The target is the XisI protein from Cyanobacteriota.

Target sequence: MRSLSGGDCRMERVEQYRQSIRQILMSHATFESGNSDIESQLVFDTEHDHYQLLKVGWEGLKRVYNCIIHLDIKDGKIWIQRNMTDVDIARELVEIGVPKEHIILGLHPPYKRPYTGYGVA

Starting nanobody, numbered sequentially along its chain: EVQLVESGGGLVQPGRSLTLSCAASGFPVSIGYMGWYRQAPGKQRELVAAIFARRTYYADSVKGRFTISRDNAKNSIYLQMNSLRPEDTALYYCARFDLDGNKITLVWGQGTQVTVSS

In silico complex, binder last:
């Protein structure tokens, strides 16, 4: 959905971010399916804006229980808290219309964030 | 309202190529998770290819022969099908992956028939 007006409601922007986050996580859940003993689980808490993709299962005798991606929305901005994929999720967010200043690389300590080209919270 | 309209199907000889098109309305394809499914007679629909942002997926049976692409200006996705085989004969559907709560749902087009035979 395009929203280029400077007068757009913050609540509509946040809802667009929720949709974008769900699309990204859903695409990772379906694209990477290839091991029948490992399940991809989407865990969305839209009330508190916590969004996760988990891998749960077994690889041979090894227990697999990992959060692969964790995104939050805090104060109208998207926080990348965890990314165990080789895909640049911040870049994907920009490509689908999220401004860089609204993307916080939460997986970096705060003192490094001003040097990333993304937001600083 | 989301709508998807497929075109480009037809009868083609083995080894030849076809390009399927899917024109979308109601949303920009640039932000959509979309794909192509096919259904051969007597079989269930199967995912053939999918695209989101710069990432693509292909079923093993079509890897190296089929290419999915997106044109944001025309609000369309495409399926380039090369080296076609009789087993590629199917009704091909454009689809958009969507969510109803946490449940993945699909919005379908009407389908376009591809028949590969001598």
């Amino acid at each position: 959905m395009r929203s280029l007006s400077g007068g757009d409601c913050r609540m509509e922007r946040v809802e667009q971010y929720r949709q974008s986050i769900r699309q990204i996580l859903m695409s990772h859940a379906t694209f990477e399916s290839g091991n029948s003993d490992i399940e991809s689980q989407l865990v969305f808490d839209t009330e508190h804006d916590h969004y996760q993709l988990l891998k749960v299962g077994w690889e041979g005798l090894k227990r697999v229980y990992n959060c692969i991606i964790h995104l939050d929305i805090k104060d109208g901005k998207i926080w990348i808290q965890r990314n165990m994929t080789d895909v640049d999720i911040a870049r994907e967010l920009v490509e689908i219309g999220v401004p860089k200043e609204h993307i916080i690389l939460g997986l970096h300590p705060p003192y490094k964030r001003p040097y990333t080209g993304y937001g600083v919270a | 309202e989301v709508q998807l309209v497929e075109s480009g199907g037809g009868l083609v000889q083995p080894g030849r190529s076809l390009t399927l098109s899917c024109a979308a309305s109601g949303f920009p394809v640039s932000i959509g998770y979309m794909g192509w499914y096919r259904q051969a007679p007597g079989k269930q629909r199967e995912l053939v290819a999918a695209i989101f942002a710069r990432r693509t997926y292909y079923a093993d049976s079509v890897k190296g022969r089929f290419t999915i692409s997106r044109d944001n200006a025309k609000n369309s996705i495409y399926l380039q099908m090369n080296s076609l085989r009789p087993e590629d004969t199917a009704l091909y559907y454009c689809a958009r992956f969507d969510l109803d709560g946490n449940k993945i749902t699909l919005v379908w087009g009407q389908g376009t028939q591809v028949t590969v035979s001598s």

Every structure and binding outcome here comes from computation, not from experiment.

Problem: The starting nanobody is the current lead. How does the swap I31T, in its CDR1 loop, affect it?

Solution: The variant scores level with the lead and is not kept. Binder I31 rests against target I96, whereas the smaller, more polar threonine only grazes target Q23 and I96. This hydrophobic contact seems to contribute little.

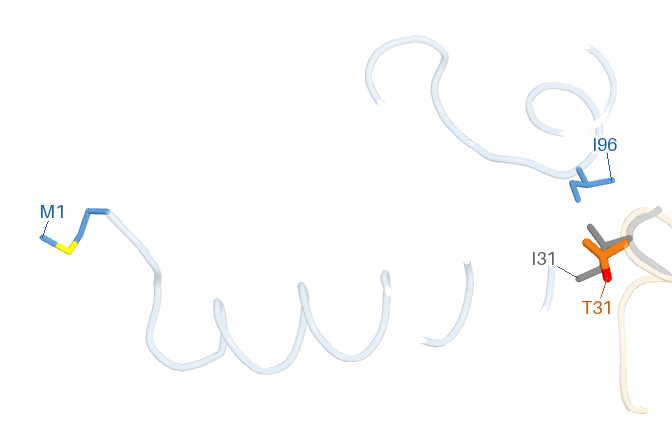
I31T near target M1 and I96, with the old side chain in gray, the new one in orange and target residues in blue. Here and below, any dashes link polar atoms that lie close in one sampled model; the description keeps to bonds found in a majority of the models.

Problem: What happens when D98F replaces an acid in CDR3 with an aromatic ring?

Solution: The variant is predicted to bind worse, so D98 stays. The aspartate brushes target Q23 and M26, while the phenylalanine finds no lasting partner. Binder F97 loses its backbone hydrogen bond to target Q23, and binder G101 gains one to target R22. The loop may be settling differently, with no packing from the new ring in return.

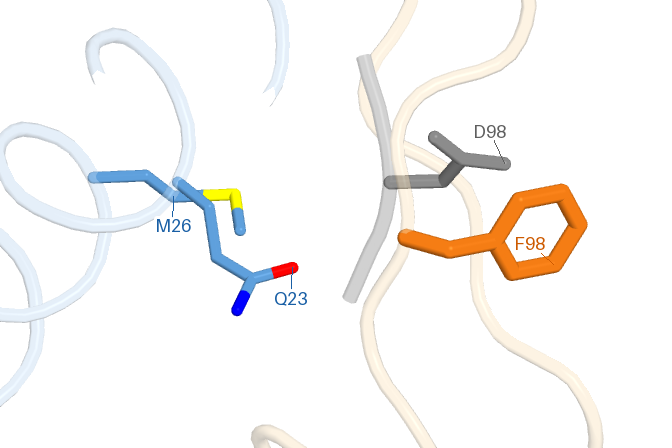
D98F with target Q23 and M26.

Problem: R55Q exchanges a positive charge in CDR2 for a neutral amide. How does it fare?

Solution: The swap is predicted to be severely damaging and is dropped. Binder R55 forms a salt bridge with target E92, hydrogen bonds to target S27 and H28, and lies against target H28, F31 and V87. With glutamine, the nanobody cannot be placed reliably on the target. The shorter, uncharged side chain probably cannot serve all these partners at once.

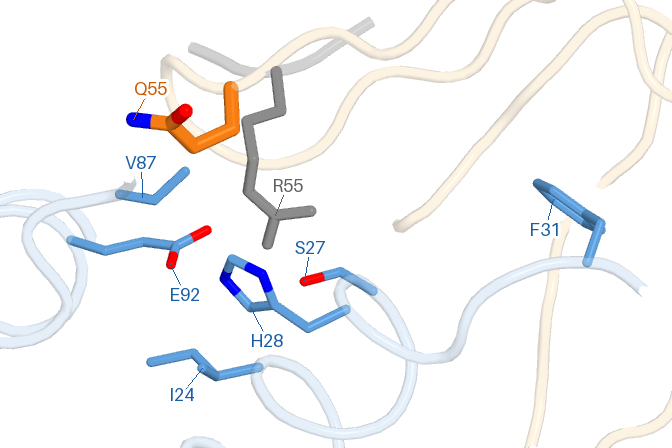
R55Q among target S27, H28, F31, V87 and E92.

Problem: How does D98T, a small neutral side chain in CDR3, compare with the current lead?

Solution: It scores about the same, and the lead is unchanged. Where aspartate skims target Q23 and M26, threonine skims only M26. Binder Y33 and F97 both lose their backbone hydrogen bonds to target Q23. Losing the F97 bond is therefore unlikely to explain the D98F result alone, and the ring's bulk may have mattered more.

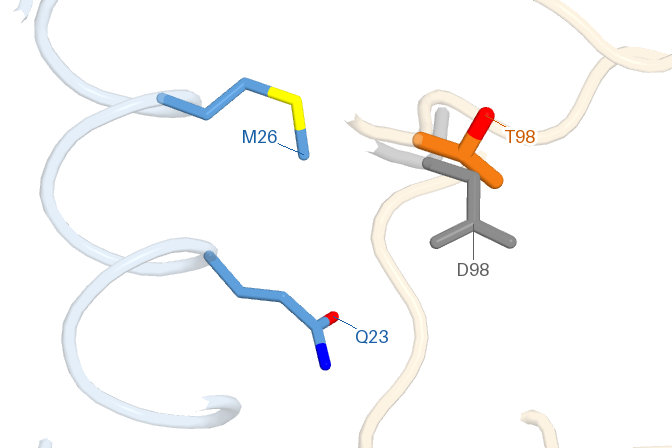
D98T beside target Q23 and M26.

Problem: Y57W enlarges an aromatic side chain in CDR2. What is the effect?

Solution: The swap is predicted to be tolerated, without a gain, so Y57 remains. Tyrosine and tryptophan both lean on target F31, and the larger ring picks up no further partner.

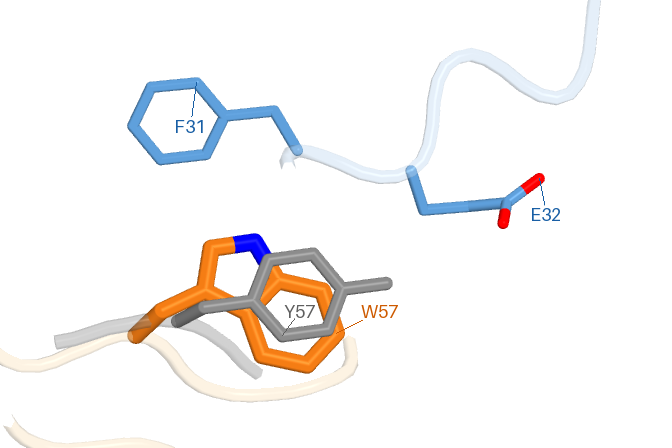
Y57W with target F31 and E32.

Problem: What does the CDR2 swap R54Q do?

Solution: Predicted binding hardly moves, and the swap is not adopted. Binder R54 makes a salt bridge with target E95 but also sits near the positive charge of target R91. Glutamine packs against E95 and hydrogen bonds to it. Giving up an attraction and a repulsion together plausibly leaves the balance even.

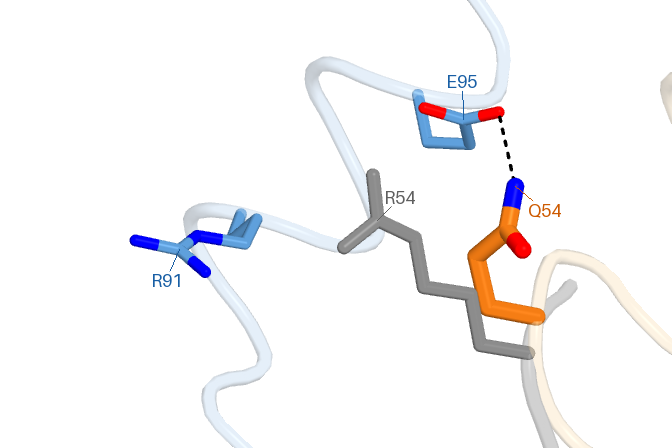
R54Q with target R91 and E95.

Problem: R54D reverses the charge at the same position. How does this variant rank?

Solution: It scores below the current lead and is set aside. The salt bridge to target E95 is gone, and although aspartate touches E95 and makes a backbone hydrogen bond to it, its negative charge lies close to target E92 and E95. Binder R55 also loses its packing against target F31. Since neutral glutamine is tolerated, repulsion between acids is the likelier cause than the missing salt bridge.

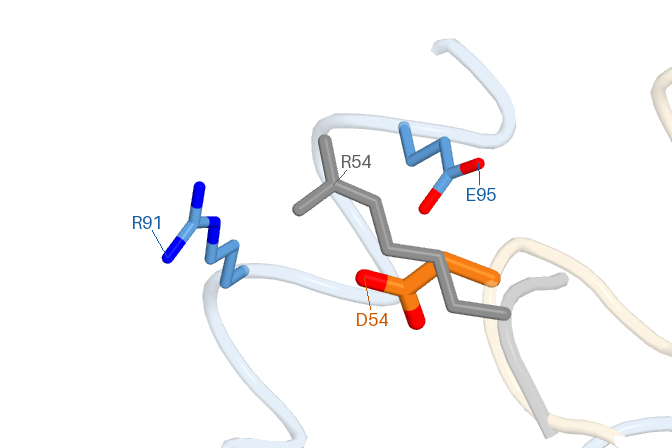
R54D near target R91 and E95.

Problem: What follows from R55W, which puts a large aromatic ring into CDR2?

Solution: The variant is predicted to bind far worse, and R55 is retained. No dependable bound arrangement emerges, so there are no new contacts to read. Tryptophan offers plenty of surface but cannot reproduce arginine's salt bridge to target E92. Taken with R55Q, this suggests that neither bulk nor polarity alone replaces arginine's combination of reach and charge.

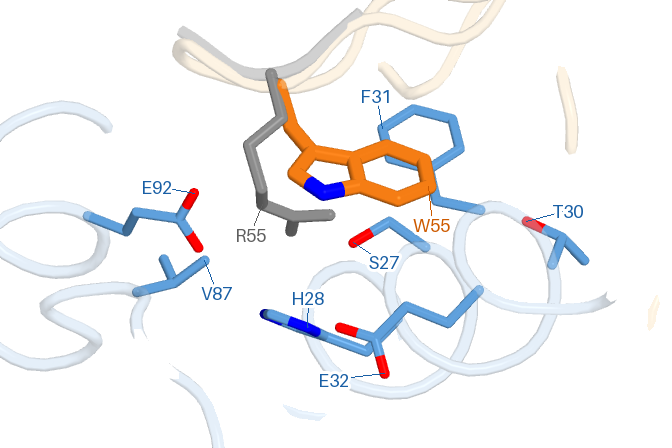
R55W laid onto the earlier design's pose, with target S27, H28, F31, V87 and E92.

Problem: F52I and A53H change two neighbors in CDR2 together. How does the pair do?

Solution: It scores far below the lead, and neither swap is kept. Binder F52 spreads across target Q23, I24, S27, E92 and I96, while binder A53 sits against target E92. The variant's position on the target is uncertain. Losing the ring, crowding by histidine or both could be responsible, and this variant cannot separate them.

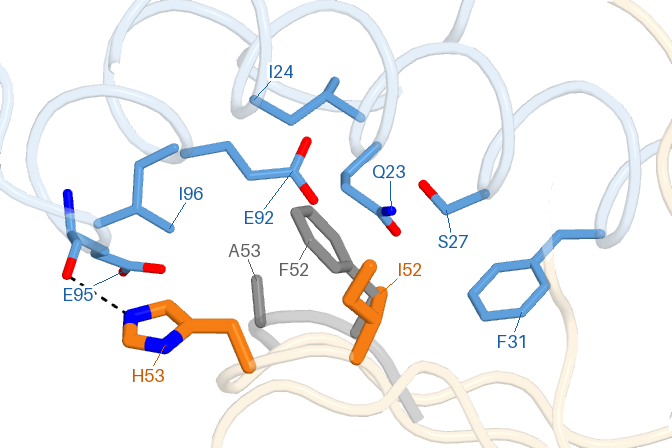
F52I and A53H among target Q23, I24, S27, E92 and I96.

Problem: What is the result of F52T, with binder A53 left alone?

Solution: This swap is predicted to be highly damaging and is rejected. Again the modelling yields no trustworthy complex. A small polar side chain probably cannot cover the helical surface around target I24 and I96 as phenylalanine does. A change at binder position 52 is thus enough by itself to cause a large predicted loss.

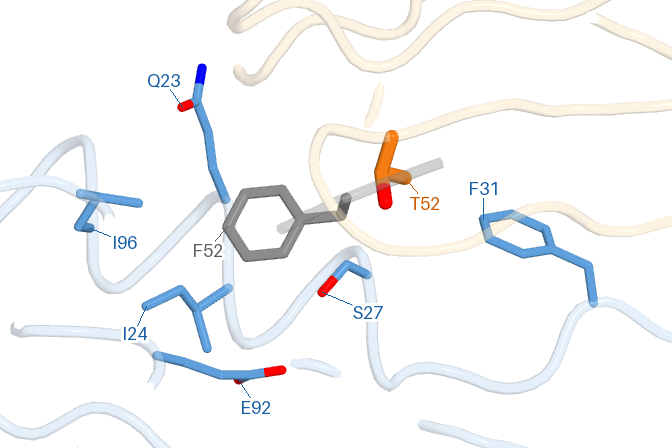
F52T with target Q23, I24, S27, F31, E92 and I96.

Problem: Y33S trims a CDR1 ring down to a small polar side chain. Where does the variant land?

Solution: It scores on a par with the current lead, which stays in place. Binder Y33 covers target M26, S27, T30 and F31, with a hydrogen bond to T30 and a backbone one to target Q23. Serine makes just a hydrogen bond to Q23.

Elsewhere, binder Y57, F97 and I104 gain packing against target E32, F31 and T30, respectively, while binder A53, R55 and F97 each lose a contact. The neighbors appear to compensate, so a residue with many contacts need not be essential.

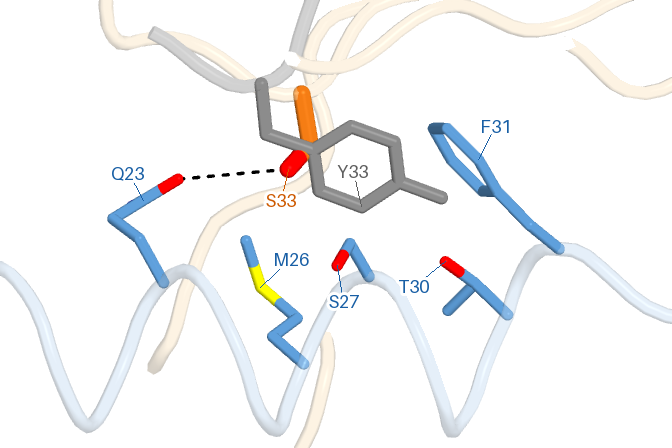
Y33S among target Q23, M26, S27, T30 and F31.

Problem: G32Y adds a large side chain where CDR1 has none. What happens?

Solution: The variant is predicted to bind better and becomes the current lead. Glycine scarcely reaches target Q23, whereas tyrosine packs against it. Binder D98 also gains hydrogen bonds to target Q19 and Q23, and binder L99 now meets target L42. The ring likely fills open space beside the target helix and may help position CDR3.

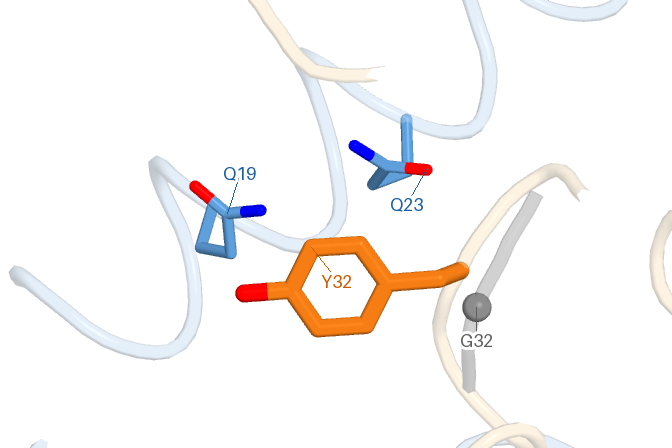
G32Y with target Q19 and Q23.

Problem: With binder Y32 in place, how does the adjacent swap Y33V fare?

Solution: It is predicted to be advantageous and joins G32Y in the lead. Before the swap, binder Y33 lies against target M26 and S27 and makes a backbone hydrogen bond to target Q23. Valine preserves these and adds target F31, although binder D98 loses its hydrogen bond to Q23. A compact hydrophobic group may fit here more easily than tyrosine and pack more fully than serine, though serine was tried without Y32.

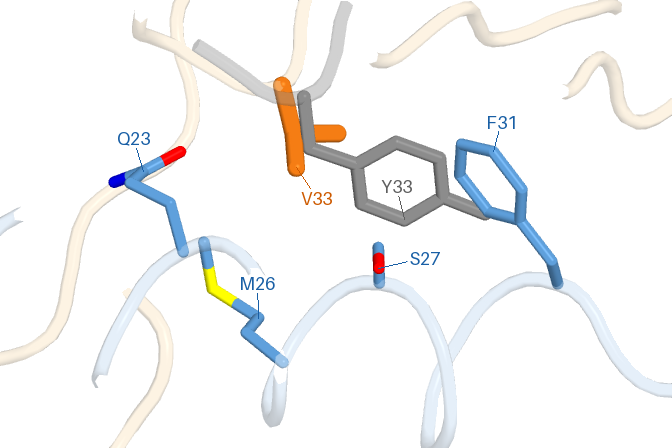
Y33V beside target Q23, M26, S27 and F31.

Problem: What comes of combining L99Y and G101N in CDR3?

Solution: The variant scores above the current lead, and both swaps are carried forward. Binder L99 contacts target R22, M26 and F44 in that lead, and tyrosine covers these plus target L42. Binder G101 grazes target F44, while asparagine has no consistent partner. Broader packing by the tyrosine is a plausible explanation, but neither swap is tested alone, so the credit belongs to the pair.

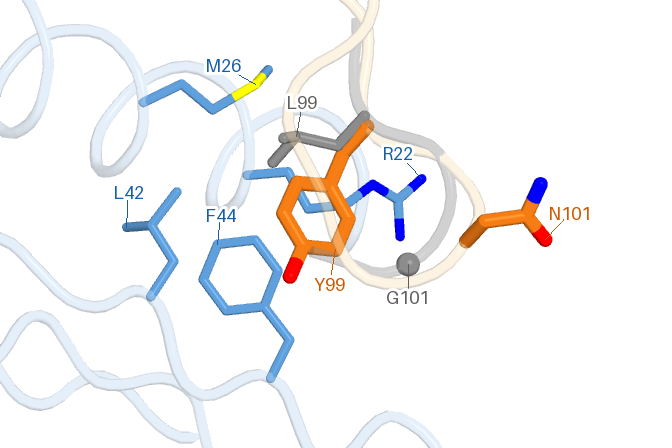
L99Y and G101N with target R22, M26, L42 and F44.

Problem: Y32S in CDR1 comes together with R55N in CDR2. How does the variant compare?

Solution: It is predicted to bind much worse and is discarded. Serine only brushes target Q23, where tyrosine packs. Asparagine still touches target F31, but it trades the salt bridge with target E92 for a hydrogen bond and loses target S27, H28 and V87. Earlier variants suggest that either swap could hurt, and their shares cannot be separated here.

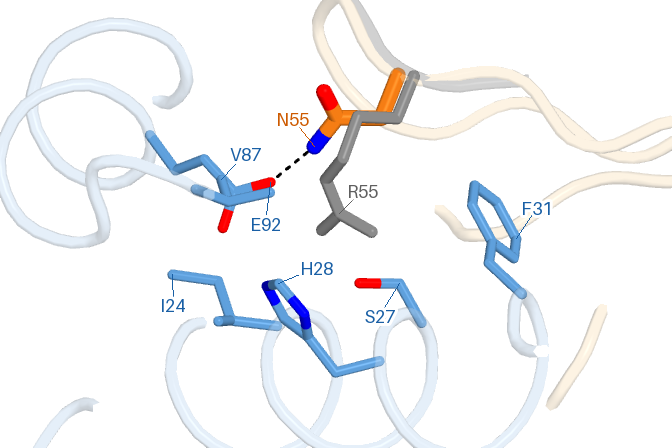
R55N among target S27, H28, F31, V87 and E92.

Problem: F52Q puts a flexible polar side chain into CDR2. What is the outcome?

Solution: The variant scores below the lead, so F52 stays. Glutamine keeps contact with target I24, S27 and F31 but gives up target Q23 and I96. A new hydrogen bond from binder Y32 to target Q19 apparently does not make up the difference. As with F52T, the result suggests that this surface favors a broad hydrophobic ring.

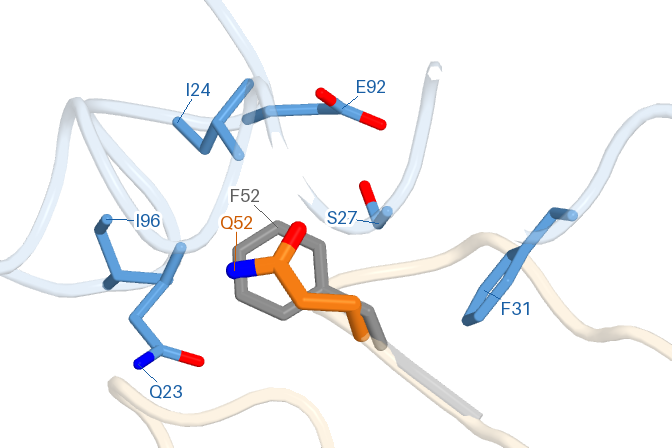
F52Q with target Q23, I24, S27, F31 and I96.

Problem: What is the effect of Y32F, which removes a hydroxyl group from CDR1?

Solution: The swap is predicted to be neutral, and the lead keeps Y32. Phenylalanine rests on target Q23 as tyrosine does and also reaches target Q19. The ring, more than the hydroxyl, seems to be what counts.

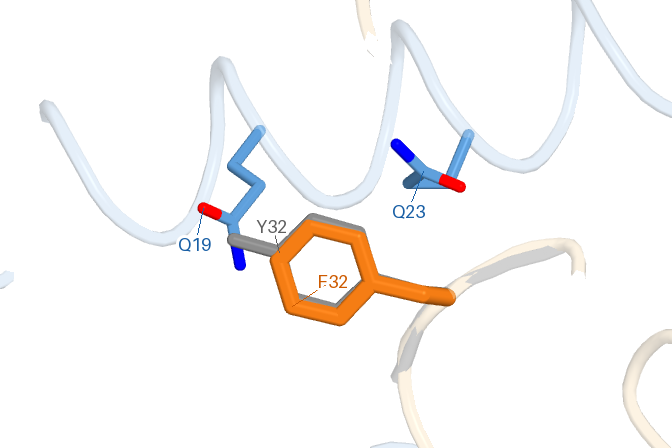
Y32F beside target Q19 and Q23.

Problem: T56V replaces a hydroxyl in CDR2 with a methyl group. How does it score?

Solution: It comes out about even with the current lead and is not taken up. Threonine and valine are similar in shape, and each makes only glancing contact with target F31, so there is probably little to gain or lose.

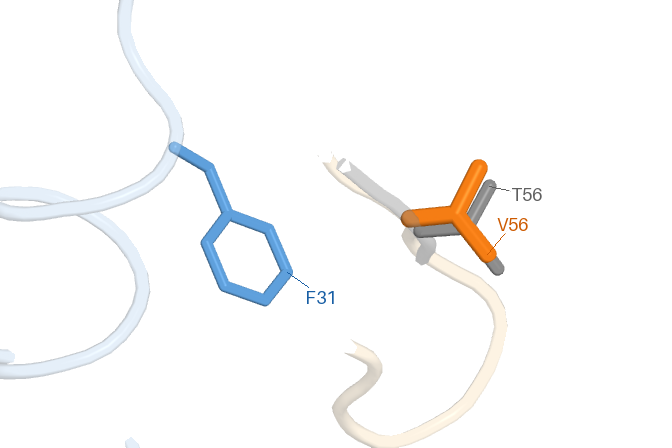
T56V near target F31.

The best design of the series carries G32Y, Y33V, L99Y and G101N. It is predicted to bind far better than the starting nanobody, and its interface is modelled with confidence.

Final sequence: EVQLVESGGGLVQPGRSLTLSCAASGFPVSIYVMGWYRQAPGKQRELVAAIFARRTYYADSVKGRFTISRDNAKNSIYLQMNSLRPEDTALYYCARFDYDNNKITLVWGQGTQVTVSS

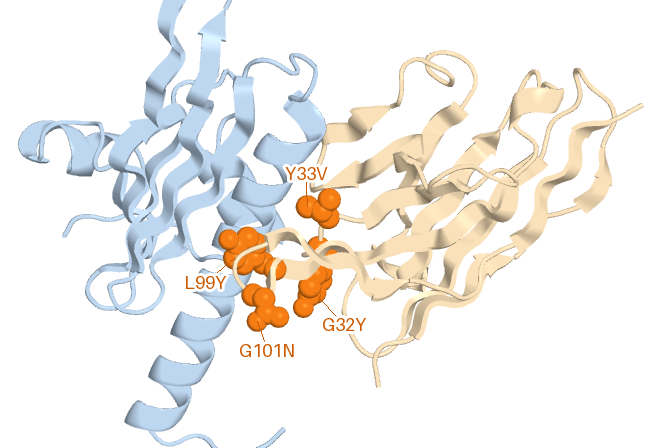
The whole final complex, with the target in pale blue, the binder in pale orange and side chains that differ from the start as orange spheres.

Against this target, the predictions favor a binder anchored by two CDR2 residues. Position 52 does best with phenylalanine, spanning target Q23, I24, S27, F31 and I96. Position 55 does best with arginine, which pairs with target E92, hydrogen bonds to target S27 and lies along target H28, F31 and V87.

In CDR1, they favor an aromatic ring at position 32 against target Q23 and, alongside it, a compact hydrophobic valine at 33 near target S27 and F31. In CDR3, they favor tyrosine at 99 over target R22, M26, L42 and F44, tested only together with asparagine at 101. Binder F97 and I104 also cover target M26, but are never varied. Binder positions 31, 56 and 57 tolerate the swaps tried, as do 54 with glutamine and 98 with threonine.

The changes the predictions argue against are replacing binder R55, removing the ring at 52, putting a bulky ring at 98, and placing an acid at 54 next to target E92 and E95.